Q: The target is a PaaX-like C-terminal domain-containing protein from Nocardioidaceae, possibly a single domain of it: MTWNQTHERYRLLNEAEAELRSGVARRLPWSPAHAEAFGTPERLAQALRHRWRIRFQAQLDPTLSQEEYEATFADLLADLAPLMGRIGTHEFREELADASA

The starting binder is this nanobody: DVQLVESGGGLVQPGGSLRLSCAASGFIFRTYAMGWFRQAPGKEREFIGAINKNGDETYYADSEQGRFTISRDNSKNTLYLQMNSLRPEDTAVYYCAKLRGLFLEGTTVSDAKYWGQGTLVTVSS

Backbone model:
């Protein structure tokens, strides 16, 4: 993936998140640019789930106490919640549930 | 219950310096990137700069590079903005913000989940 393709992909992911947070219907945006970058709406959804996995990993610092971990995890889940109606799958929900245990 | 409280604003002459502080509570401060924004009268809020959770990486809007320095003290849950060589066009309400993003470059107002009340900086002779 080239530098330009990486930056375009990042921009499109930001756009998709913003639309899911702001839209009443909470639909994935789908334009010619999205089709070129991701191929299918499911691959866009997969990319969004992957971005969130990275966010959880980055913010759940291994030096956190149990209480700090739980508080940060809960905050991240709350911020993710508007997207879950569109990008959530059984497997993704299970993954998040296992990580919170 | 997230609370961000900015302080240190005031009246300063052109060419002067100010150090702003932002006291954070209600969340685990050391796990989040933080940002500074400002809003001049009659304008939209604009991004000034951001700092990562550890404080070892910063990013500044192009217009502010070299004059402003962002730092943080995770042991005090405090974010700082050192402003030097102030100009009348720097007059604005300054806000700190808890950011949701991982990357500092490309930060916009939409990346800020929570804002402080702001502190007024007036640069006038």
């Amino acid at each position: 993936m080239t530098w330009n393709q990486t930056h375009e992909r990042y921009r499109l992911l930001n756009e998709a998140e913003a639309e899911l947070r702001s839209g009443v219907a909470r639909r994935l945006p789908w334009s010619p640019a999205h089709a070129e970058a991701f191929g299918t709406p499911e691959r866009l959804a997969q990319a969004l789930r992957h971005r969130w996995r990275i966010r959880f990993q980055a913010q759940l610092d291994p030096t956190l106490s149990q209480e700090e971990y739980e508080a940060t995890f809960a905050d991240l889940l709350a911020d993710l919640a508007p997207l879950m109606g569109r990008i959530g799958t059984h497997e993704f929900r299970e993954e998040l549930a296992d990580a919170s245990a | 219950d997230v609370q961000l409280v900015e302080s240190g604003g005031g009246l300063v002459q052109p060419g002067g310096s100010l150090r702003l502080s932002c006291a954070a509570s209600g969340f685990i401060f050391r796990t989040y990137a933080m940002g500074w924004f400002r809003q001049a009268p009659g304008k939209e809020r604009e991004f000034i700069g951001a700092i990562n959770k550890n404080g070892d990486e910063t990013y500044y809007a192009d217009s502010e590079q070299g004059r402003f320095t962002i730092s943080r003290d995770n042991s005090k849950n405090t974010l700082y903005l050192q402003m030097n060589s102030l100009r009348p066009e720097d007059t604005a309400v300054y806000y700190c913000a808890k950011l949701r993003g991982l990357f500092l470059e490309g930060t916009t107002v939409s990346d800020a989940k929570y804002w402080g009340q702001g502190t007024l900086v007036t640069v006038s002779s």

Where do they meet?

A: At a mostly helical site. The target offers acidic Asp61, Glu68, Asp75 and Asp79, basic Arg21 and Arg55, and uncharged residues including Tyr10, Asn14, Gln59 and Leu64. Numbering runs sequentially along each chain, with no antibody scheme. Every structure and outcome here is a computed prediction, and none is measured.

Q: Trial 1 puts p.Ile28Arg and p.Thr31Lys into the binder's CDR1. What happens?

A: The pair scores far below the starting design, which remains the incumbent, the best so far. Binder Ile28 rests against target Glu68, and binder Thr31 against target Leu64. The variant has no reliable pose. Long, positive side chains may fit poorly here, but neither edit can be blamed alone.

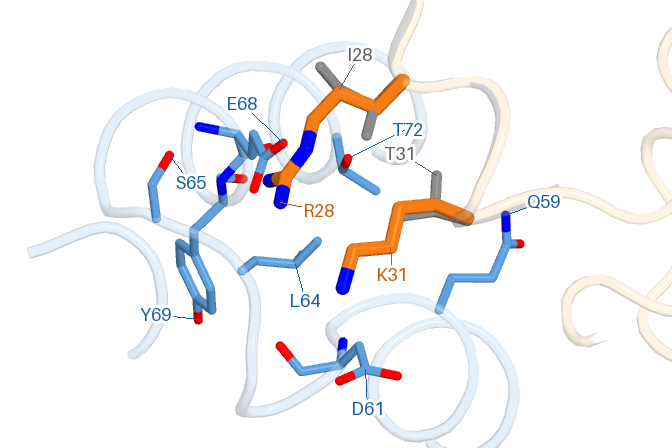
Edits p.Ile28Arg and p.Thr31Lys are overlaid on the earlier pose near target Leu64 and Glu68, with old side chains gray, new ones orange and target residues blue. In every panel, a dashed line is a polar contact in that particular model; the description keeps to bonds found in a majority of the models.

Q: What about trial 2, p.Arg30Glu with p.Leu102Trp?

A: It scores far below the incumbent. Binder Arg30 hydrogen-bonds to target Thr63 and salt-bridges target Glu68, while Leu102 in CDR3 lies against target Ile54, Arg55 and Ala58. The variant cannot be placed confidently. Repulsion from Glu68 is plausible, though tryptophan's bulk could also matter.

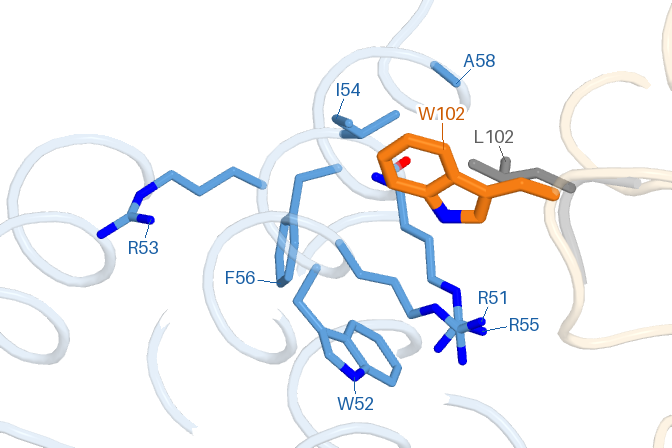
Edit p.Leu102Trp is overlaid on the earlier pose near target Ile54, Arg55 and Ala58.

Q: How does p.Ile28Val fare in trial 3?

A: It scores above the incumbent and is carried forward. Valine keeps isoleucine's branched, nonpolar character with one carbon fewer, and still rests against target Glu68. Nearby, binder Thr31 gains a hydrogen bond to target Thr72, so the smaller side chain may let CDR1 settle more favorably.

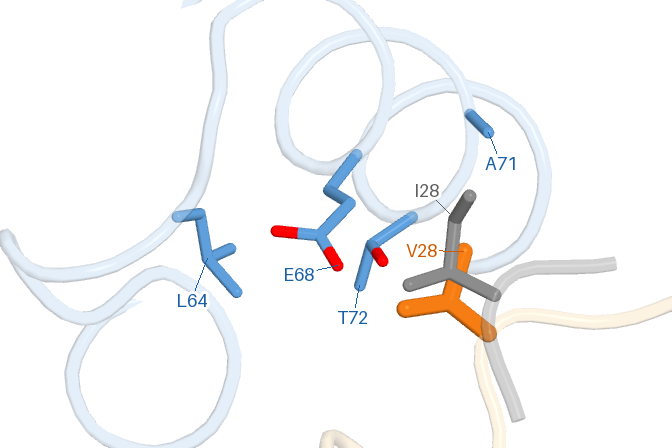
Edit p.Ile28Val appears beside target Glu68, Ala71 and Thr72.

Q: Trial 4 makes p.Lys53Arg in CDR2. Where does it land?

A: Below the incumbent. Arginine retains lysine's salt bridge to target Asp61 and hydrogen bond to the backbone of target Ala58. However, binder Thr31 loses its contacts with target Thr72, and binder Leu102 leaves target Ile54. Accommodating the larger charged group may shift the other loops.

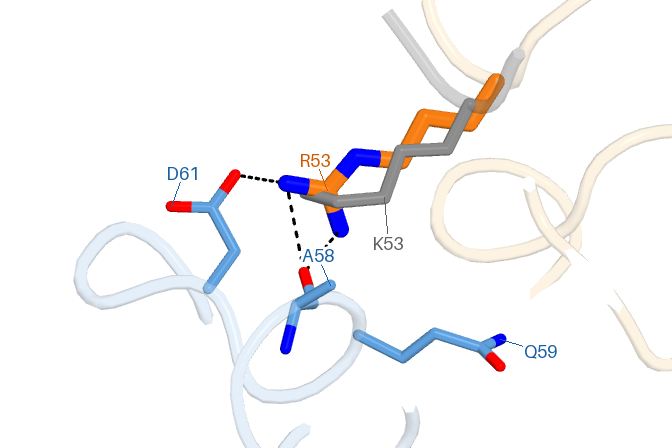
Edit p.Lys53Arg is shown with target Ala58, Gln59 and Asp61.

Q: And p.Arg100Lys, in CDR3, for trial 5?

A: That scores below the incumbent. Binder Arg100 lies against target Arg21, despite their like charges, and salt-bridges target Asp79. Lysine gains a backbone hydrogen bond to target Arg55 but loses the bridge while staying near Arg21. It seems to keep the repulsion without the compensation.

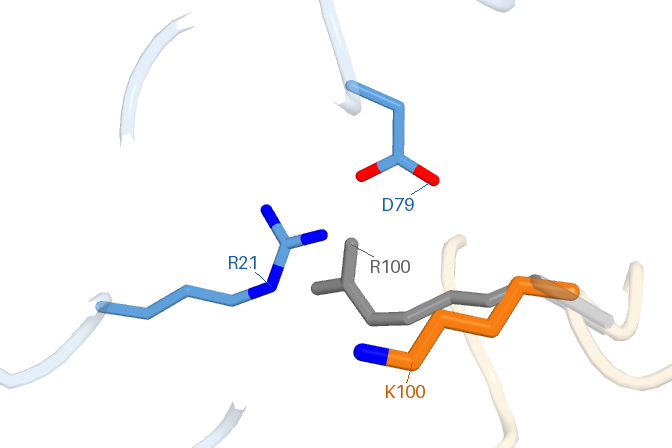
Edit p.Arg100Lys is drawn with target Arg21 and Asp79.

Q: Trial 6 combines p.Arg30Ile and p.Tyr32Lys in CDR1. What follows?

A: The combination scores far below the incumbent, with no dependable pose. Isoleucine cannot reproduce binder Arg30's polar bonds to target Thr63 and Glu68. Binder Tyr32 leans on target Gln59 and hydrogen-bonds to target Asp75, and lysine lacks its flat ring. Either loss could contribute.

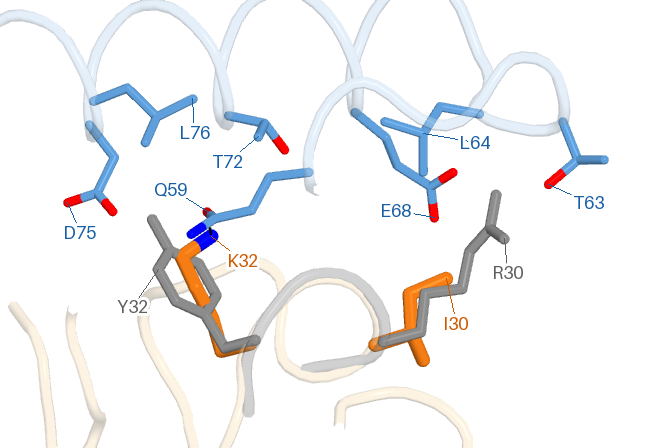
Edits p.Arg30Ile and p.Tyr32Lys appear with target Gln59, Thr63, Glu68 and Asp75.

Q: What does p.Val28Asn do in trial 7?

A: Alone, it scores far below the incumbent. Binder Val28 sits against target Glu68, whereas the asparagine variant has no trustworthy placement. The side chains are similar in size, which suggests that valine's nonpolar surface or branched shape matters, even beside an acidic residue.

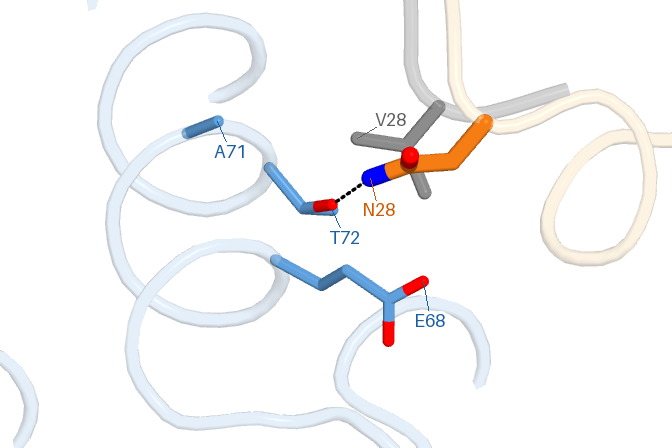
Edit p.Val28Asn is shown near target Glu68, Ala71 and Thr72.

Q: Trial 8 pairs p.Tyr32Gln with p.Arg100Glu. How does it score?

A: Far below the incumbent, and its pose is uncertain. The edits remove the binder ring that meets target Gln59 and Asp75, and reverse the charge paired with target Asp79. Glutamate might suit target Arg21, but would probably repel Asp79. The effects cannot be separated.

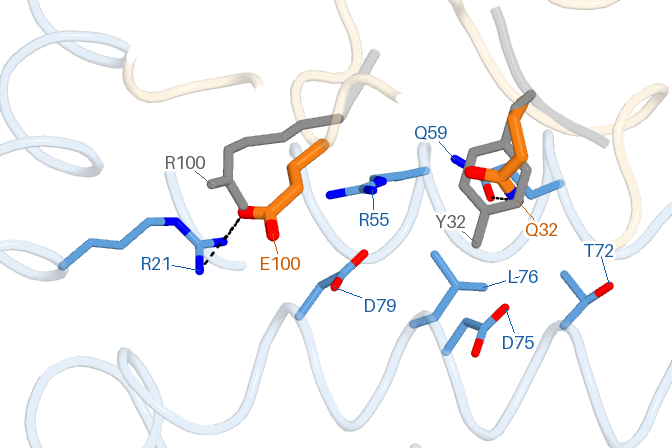
Edits p.Tyr32Gln and p.Arg100Glu appear with target Arg21, Gln59, Asp75 and Asp79.

Q: What comes of p.Arg30Phe in trial 9?

A: Phenylalanine scores below the incumbent's arginine. The ring lies against target Asp61 and Leu64, but gives up the hydrogen bonds to target Thr63 and the salt bridge to target Glu68. Binder Thr31 also leaves target Thr72. Gains elsewhere, including a backbone hydrogen bond from binder Gly106 to target Asn14, apparently do not compensate.

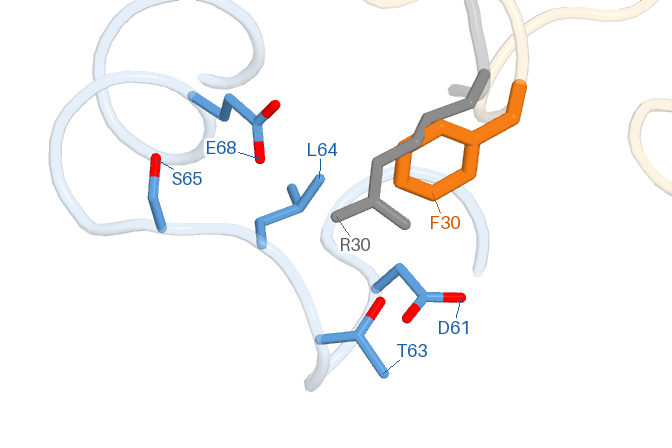
Edit p.Arg30Phe is drawn beside target Asp61, Thr63, Leu64 and Glu68.

Q: Trial 10 is p.Arg100Trp. What is the result?

A: It scores far below the incumbent. Tryptophan nestles against target Glu17, Trp52 and Arg55, with a backbone hydrogen bond to Arg55, but the salt bridge to target Asp79 disappears. So does the one between binder Lys113 and target Asp75. Added packing seems a poor substitute for charge pairing here.

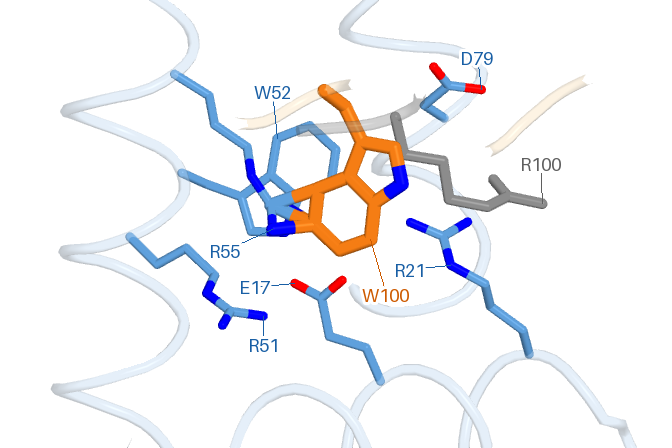
Edit p.Arg100Trp appears among target Glu17, Trp52, Arg55 and Asp79.

Q: How about p.Tyr32Arg with p.Phe103Asp in trial 11?

A: Together they score below the incumbent. Binder Arg32 replaces tyrosine's contacts with a hydrogen bond to target Gln59 and salt bridges to target Asp75 and Asp79. CDR3 position 103 only grazes target Tyr10, before and after. Binder Thr31 loses its hydrogen bonds to target Gln59 and Thr72, so the new bridges may come at a neighbor's expense, though neither edit is isolated.

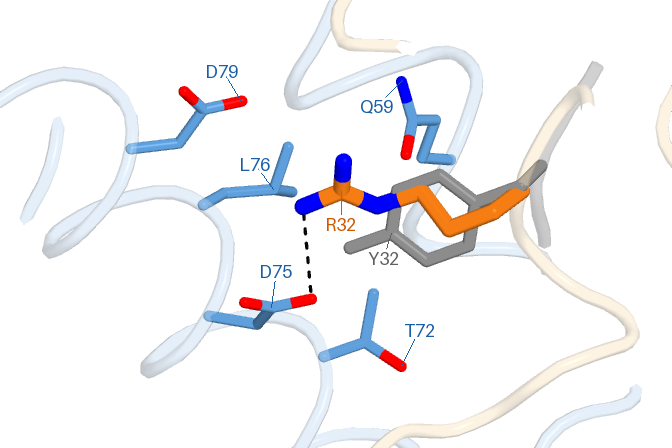
Edit p.Tyr32Arg is shown with target Gln59, Asp75 and Asp79.

Q: Trial 12 brings p.Tyr32Lys and p.Asp111Ser. What happens?

A: This variant scores far below the incumbent and yields no convincing pose. It removes binder Tyr32, the partner of target Gln59 and Asp75, and CDR3's Asp111, which only brushes target Asn14. Every replacement of Tyr32 so far fares worse, suggesting the ring matters, but each comes with another edit.

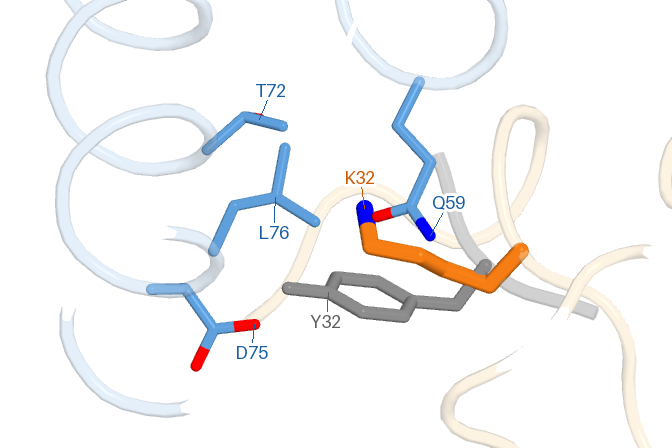
Edit p.Tyr32Lys appears near target Gln59, Thr72 and Asp75.

Q: And trial 13, p.Gly101Tyr with p.Phe103Leu in CDR3?

A: The pair scores below the incumbent. Binder Gly101 hardly reaches target Arg55, whereas tyrosine hydrogen-bonds to target Glu17 and Arg21 and lies against target Trp52 and Arg55. Binder position 103 still skims target Tyr10. Between the edits, binder Leu102 loses its packing against target Ile54 and Arg55, perhaps because replacing a flexible glycine reshapes the loop.

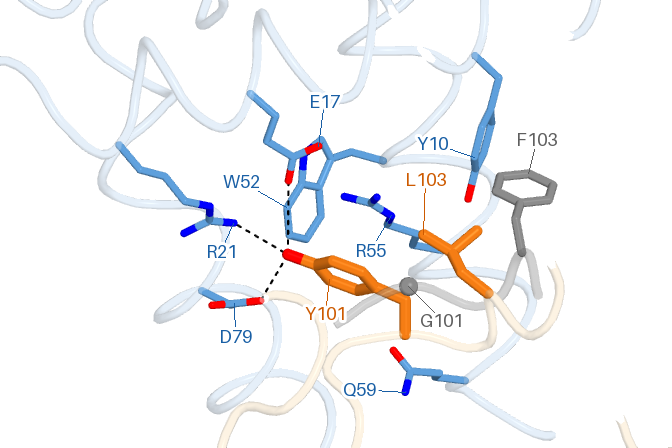
Edits p.Gly101Tyr and p.Phe103Leu are drawn with target Tyr10, Glu17, Arg21, Trp52 and Arg55.

Q: Trial 14 joins p.Thr31Val and p.Ser110Ala. How do they fare?

A: They score above the incumbent, and both are carried forward alongside binder Val28. Binder Val31 keeps the backbone hydrogen bond to target Gln59 and now rests against that residue, giving up threonine's contacts with target Leu64 and Thr72. In CDR3, Ser110 has no steady partner, and Ala110 just grazes target Ala18. The Thr72 hydrogen bond thus looks dispensable. Nonpolar packing against Gln59 may help, but the credit belongs to the pair.

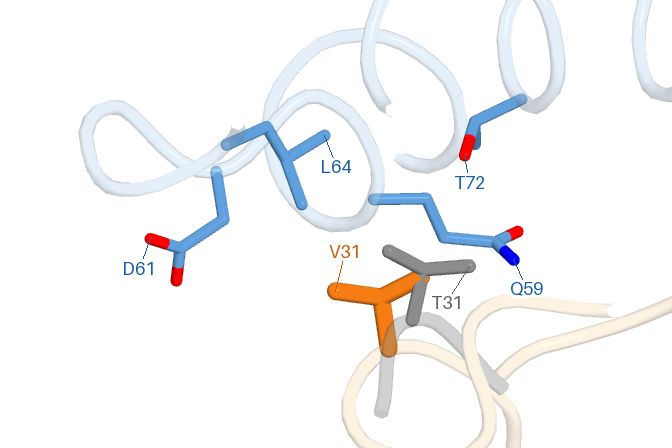
Edit p.Thr31Val is shown beside target Gln59, Leu64 and Thr72.

Q: What about p.Gly106Pro and p.Lys113Arg, both in CDR3, in trial 15?

A: They score about level with the incumbent, so neither is kept. Proline lacks a backbone NH, and it trades glycine's hydrogen bond to target Asn14 for glancing contacts. Binder Arg113 keeps lysine's salt bridge to target Asp75, hydrogen-bonds to its backbone and adds a bridge to target Asp79. A gain and a loss may cancel.

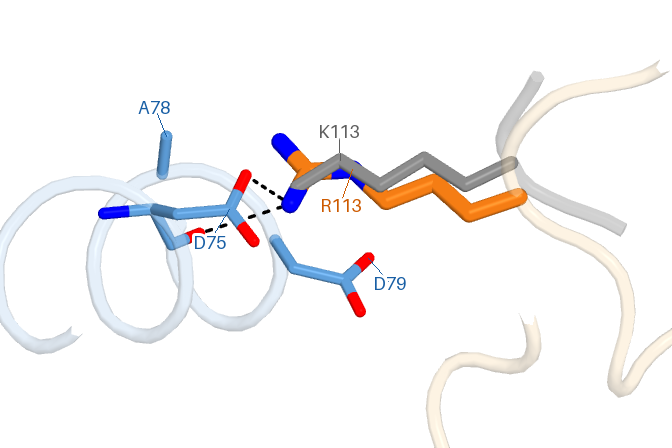
Edit p.Lys113Arg appears with target Asp75, Ala78 and Asp79.

Q: Trial 16 is p.Val31Glu. Where does it score?

A: Far below the incumbent. Binder Val31 fits against target Gln59, but with glutamate no reliable pose emerges. A longer, negative side chain probably sits badly in a spot with target Asp61 nearby.

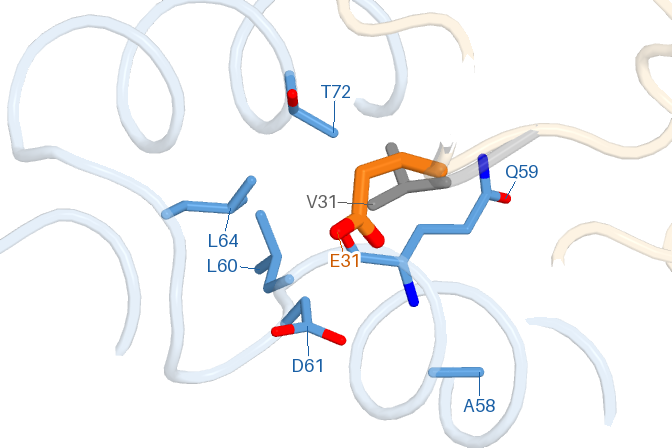
Edit p.Val31Glu is overlaid on the earlier pose near target Gln59, Asp61 and Leu64.

Q: Trial 17 combines p.Leu102Asn with p.Lys113Arg. What follows?

A: This design scores above the incumbent and replaces it. Binder Leu102 lies against target Arg55 and Gln59, while asparagine only skims target Ala58 and Gln59. Binder Arg113 salt-bridges target Asp75 and Asp79, where lysine bridges only Asp75. Binder Asp111 also gains packing and a hydrogen bond with target Tyr10. Arginine's broad charged group plausibly suits aspartates a helical turn apart, but neither edit is tested alone.

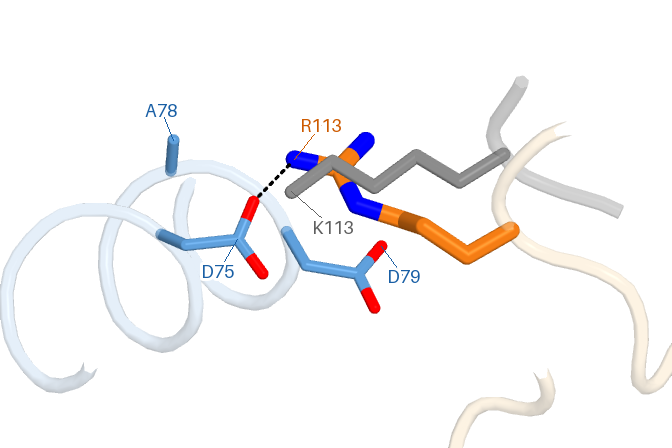
Edit p.Lys113Arg is drawn beside target Asp75, Ala78 and Asp79.

Q: How do p.Arg30Gln and p.Asp111Asn do in trial 18?

A: They score far below the incumbent. Binder position 30 loses its salt bridge to target Glu68 and keeps only faint contacts. Binder Asp111 hydrogen-bonds to target Tyr10 and Asn14, whereas asparagine merely brushes Asn14. Both edits swap a charge for a neutral amide, suggesting that polarity alone is insufficient at one or both positions.

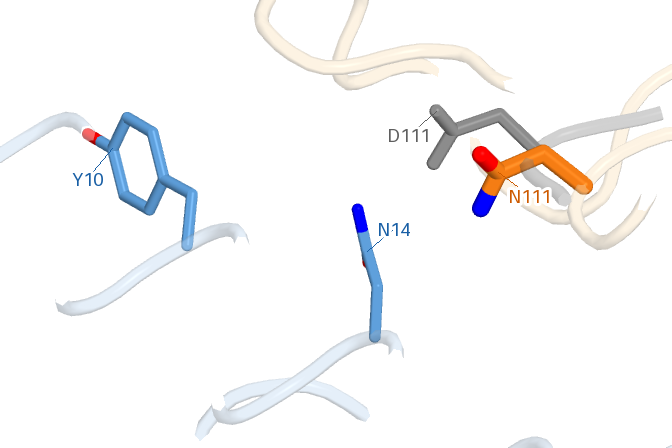
Edit p.Asp111Asn is shown with target Tyr10 and Asn14.

Q: And p.Gly106Leu with p.Asp111Ile in trial 19?

A: The variant scores below the incumbent. Binder Gly106 lightly touches target His7 and Tyr10, and leucine finds no steady partner. Binder Ile111 cannot make aspartate's hydrogen bonds to target Tyr10 and Asn14, and binder Val31 loses its backbone bond to target Gln59. New salt bridges from binder Glu105 to target Arg51 and Arg55 apparently fail to offset this.

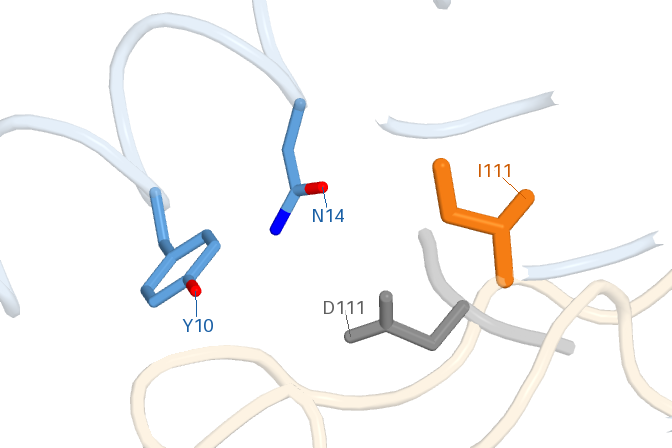
Edit p.Asp111Ile appears beside target Tyr10 and Asn14.

Q: Which design is best overall?

A: The one from trial 17, carrying p.Ile28Val, p.Thr31Val, p.Leu102Asn, p.Ser110Ala and p.Lys113Arg. It scores far above the start, and its interface is predicted with confidence. Its sequence is: DVQLVESGGGLVQPGGSLRLSCAASGFVFRVYAMGWFRQAPGKEREFIGAINKNGDETYYADSEQGRFTISRDNSKNTLYLQMNSLRPEDTAVYYCAKLRGNFLEGTTVADARYWGQGTLVTVSS

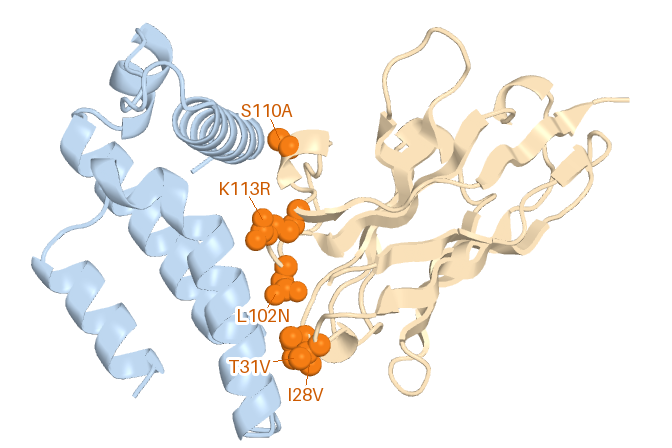
The whole complex shows the target in pale blue and the binder in pale orange, with side chains that differ from the start as orange spheres.

Q: So what does this target want from a binder?

A: The predictions favor positive side chains facing its acidic residues. Binder Arg30 pairs with target Glu68, binder Lys53 with target Asp61, and binder Lys98, Arg100 and Arg113 with the patch formed by target Asp75 and Asp79. Shape appears to matter alongside charge, since the binder does better with lysine at 53 and arginine at 100.

In CDR1, they favor small, branched, nonpolar residues at 28 and 31, against target Glu68 and Gln59, and tyrosine at 32, reaching target Gln59 and Asp75. In CDR3, they favor keeping Asp111, which hydrogen-bonds to target Tyr10 and Asn14. The support for binder Tyr32, Asp111 and Arg113, and for Val31 over threonine, comes from paired edits. Binder Phe103 also meets target Tyr10, binder Glu105 bonds to target Trp3 and His7, and binder Tyr114 to target Asp75, though their individual contributions are untested.

The predictions disfavor asparagine at binder position 28, glutamate at 31, and trading the arginines at 30 or 100 for aromatic rings. Extra contacts alone are a poor guide: the favored designs keep the existing salt bridges and make modest changes around them.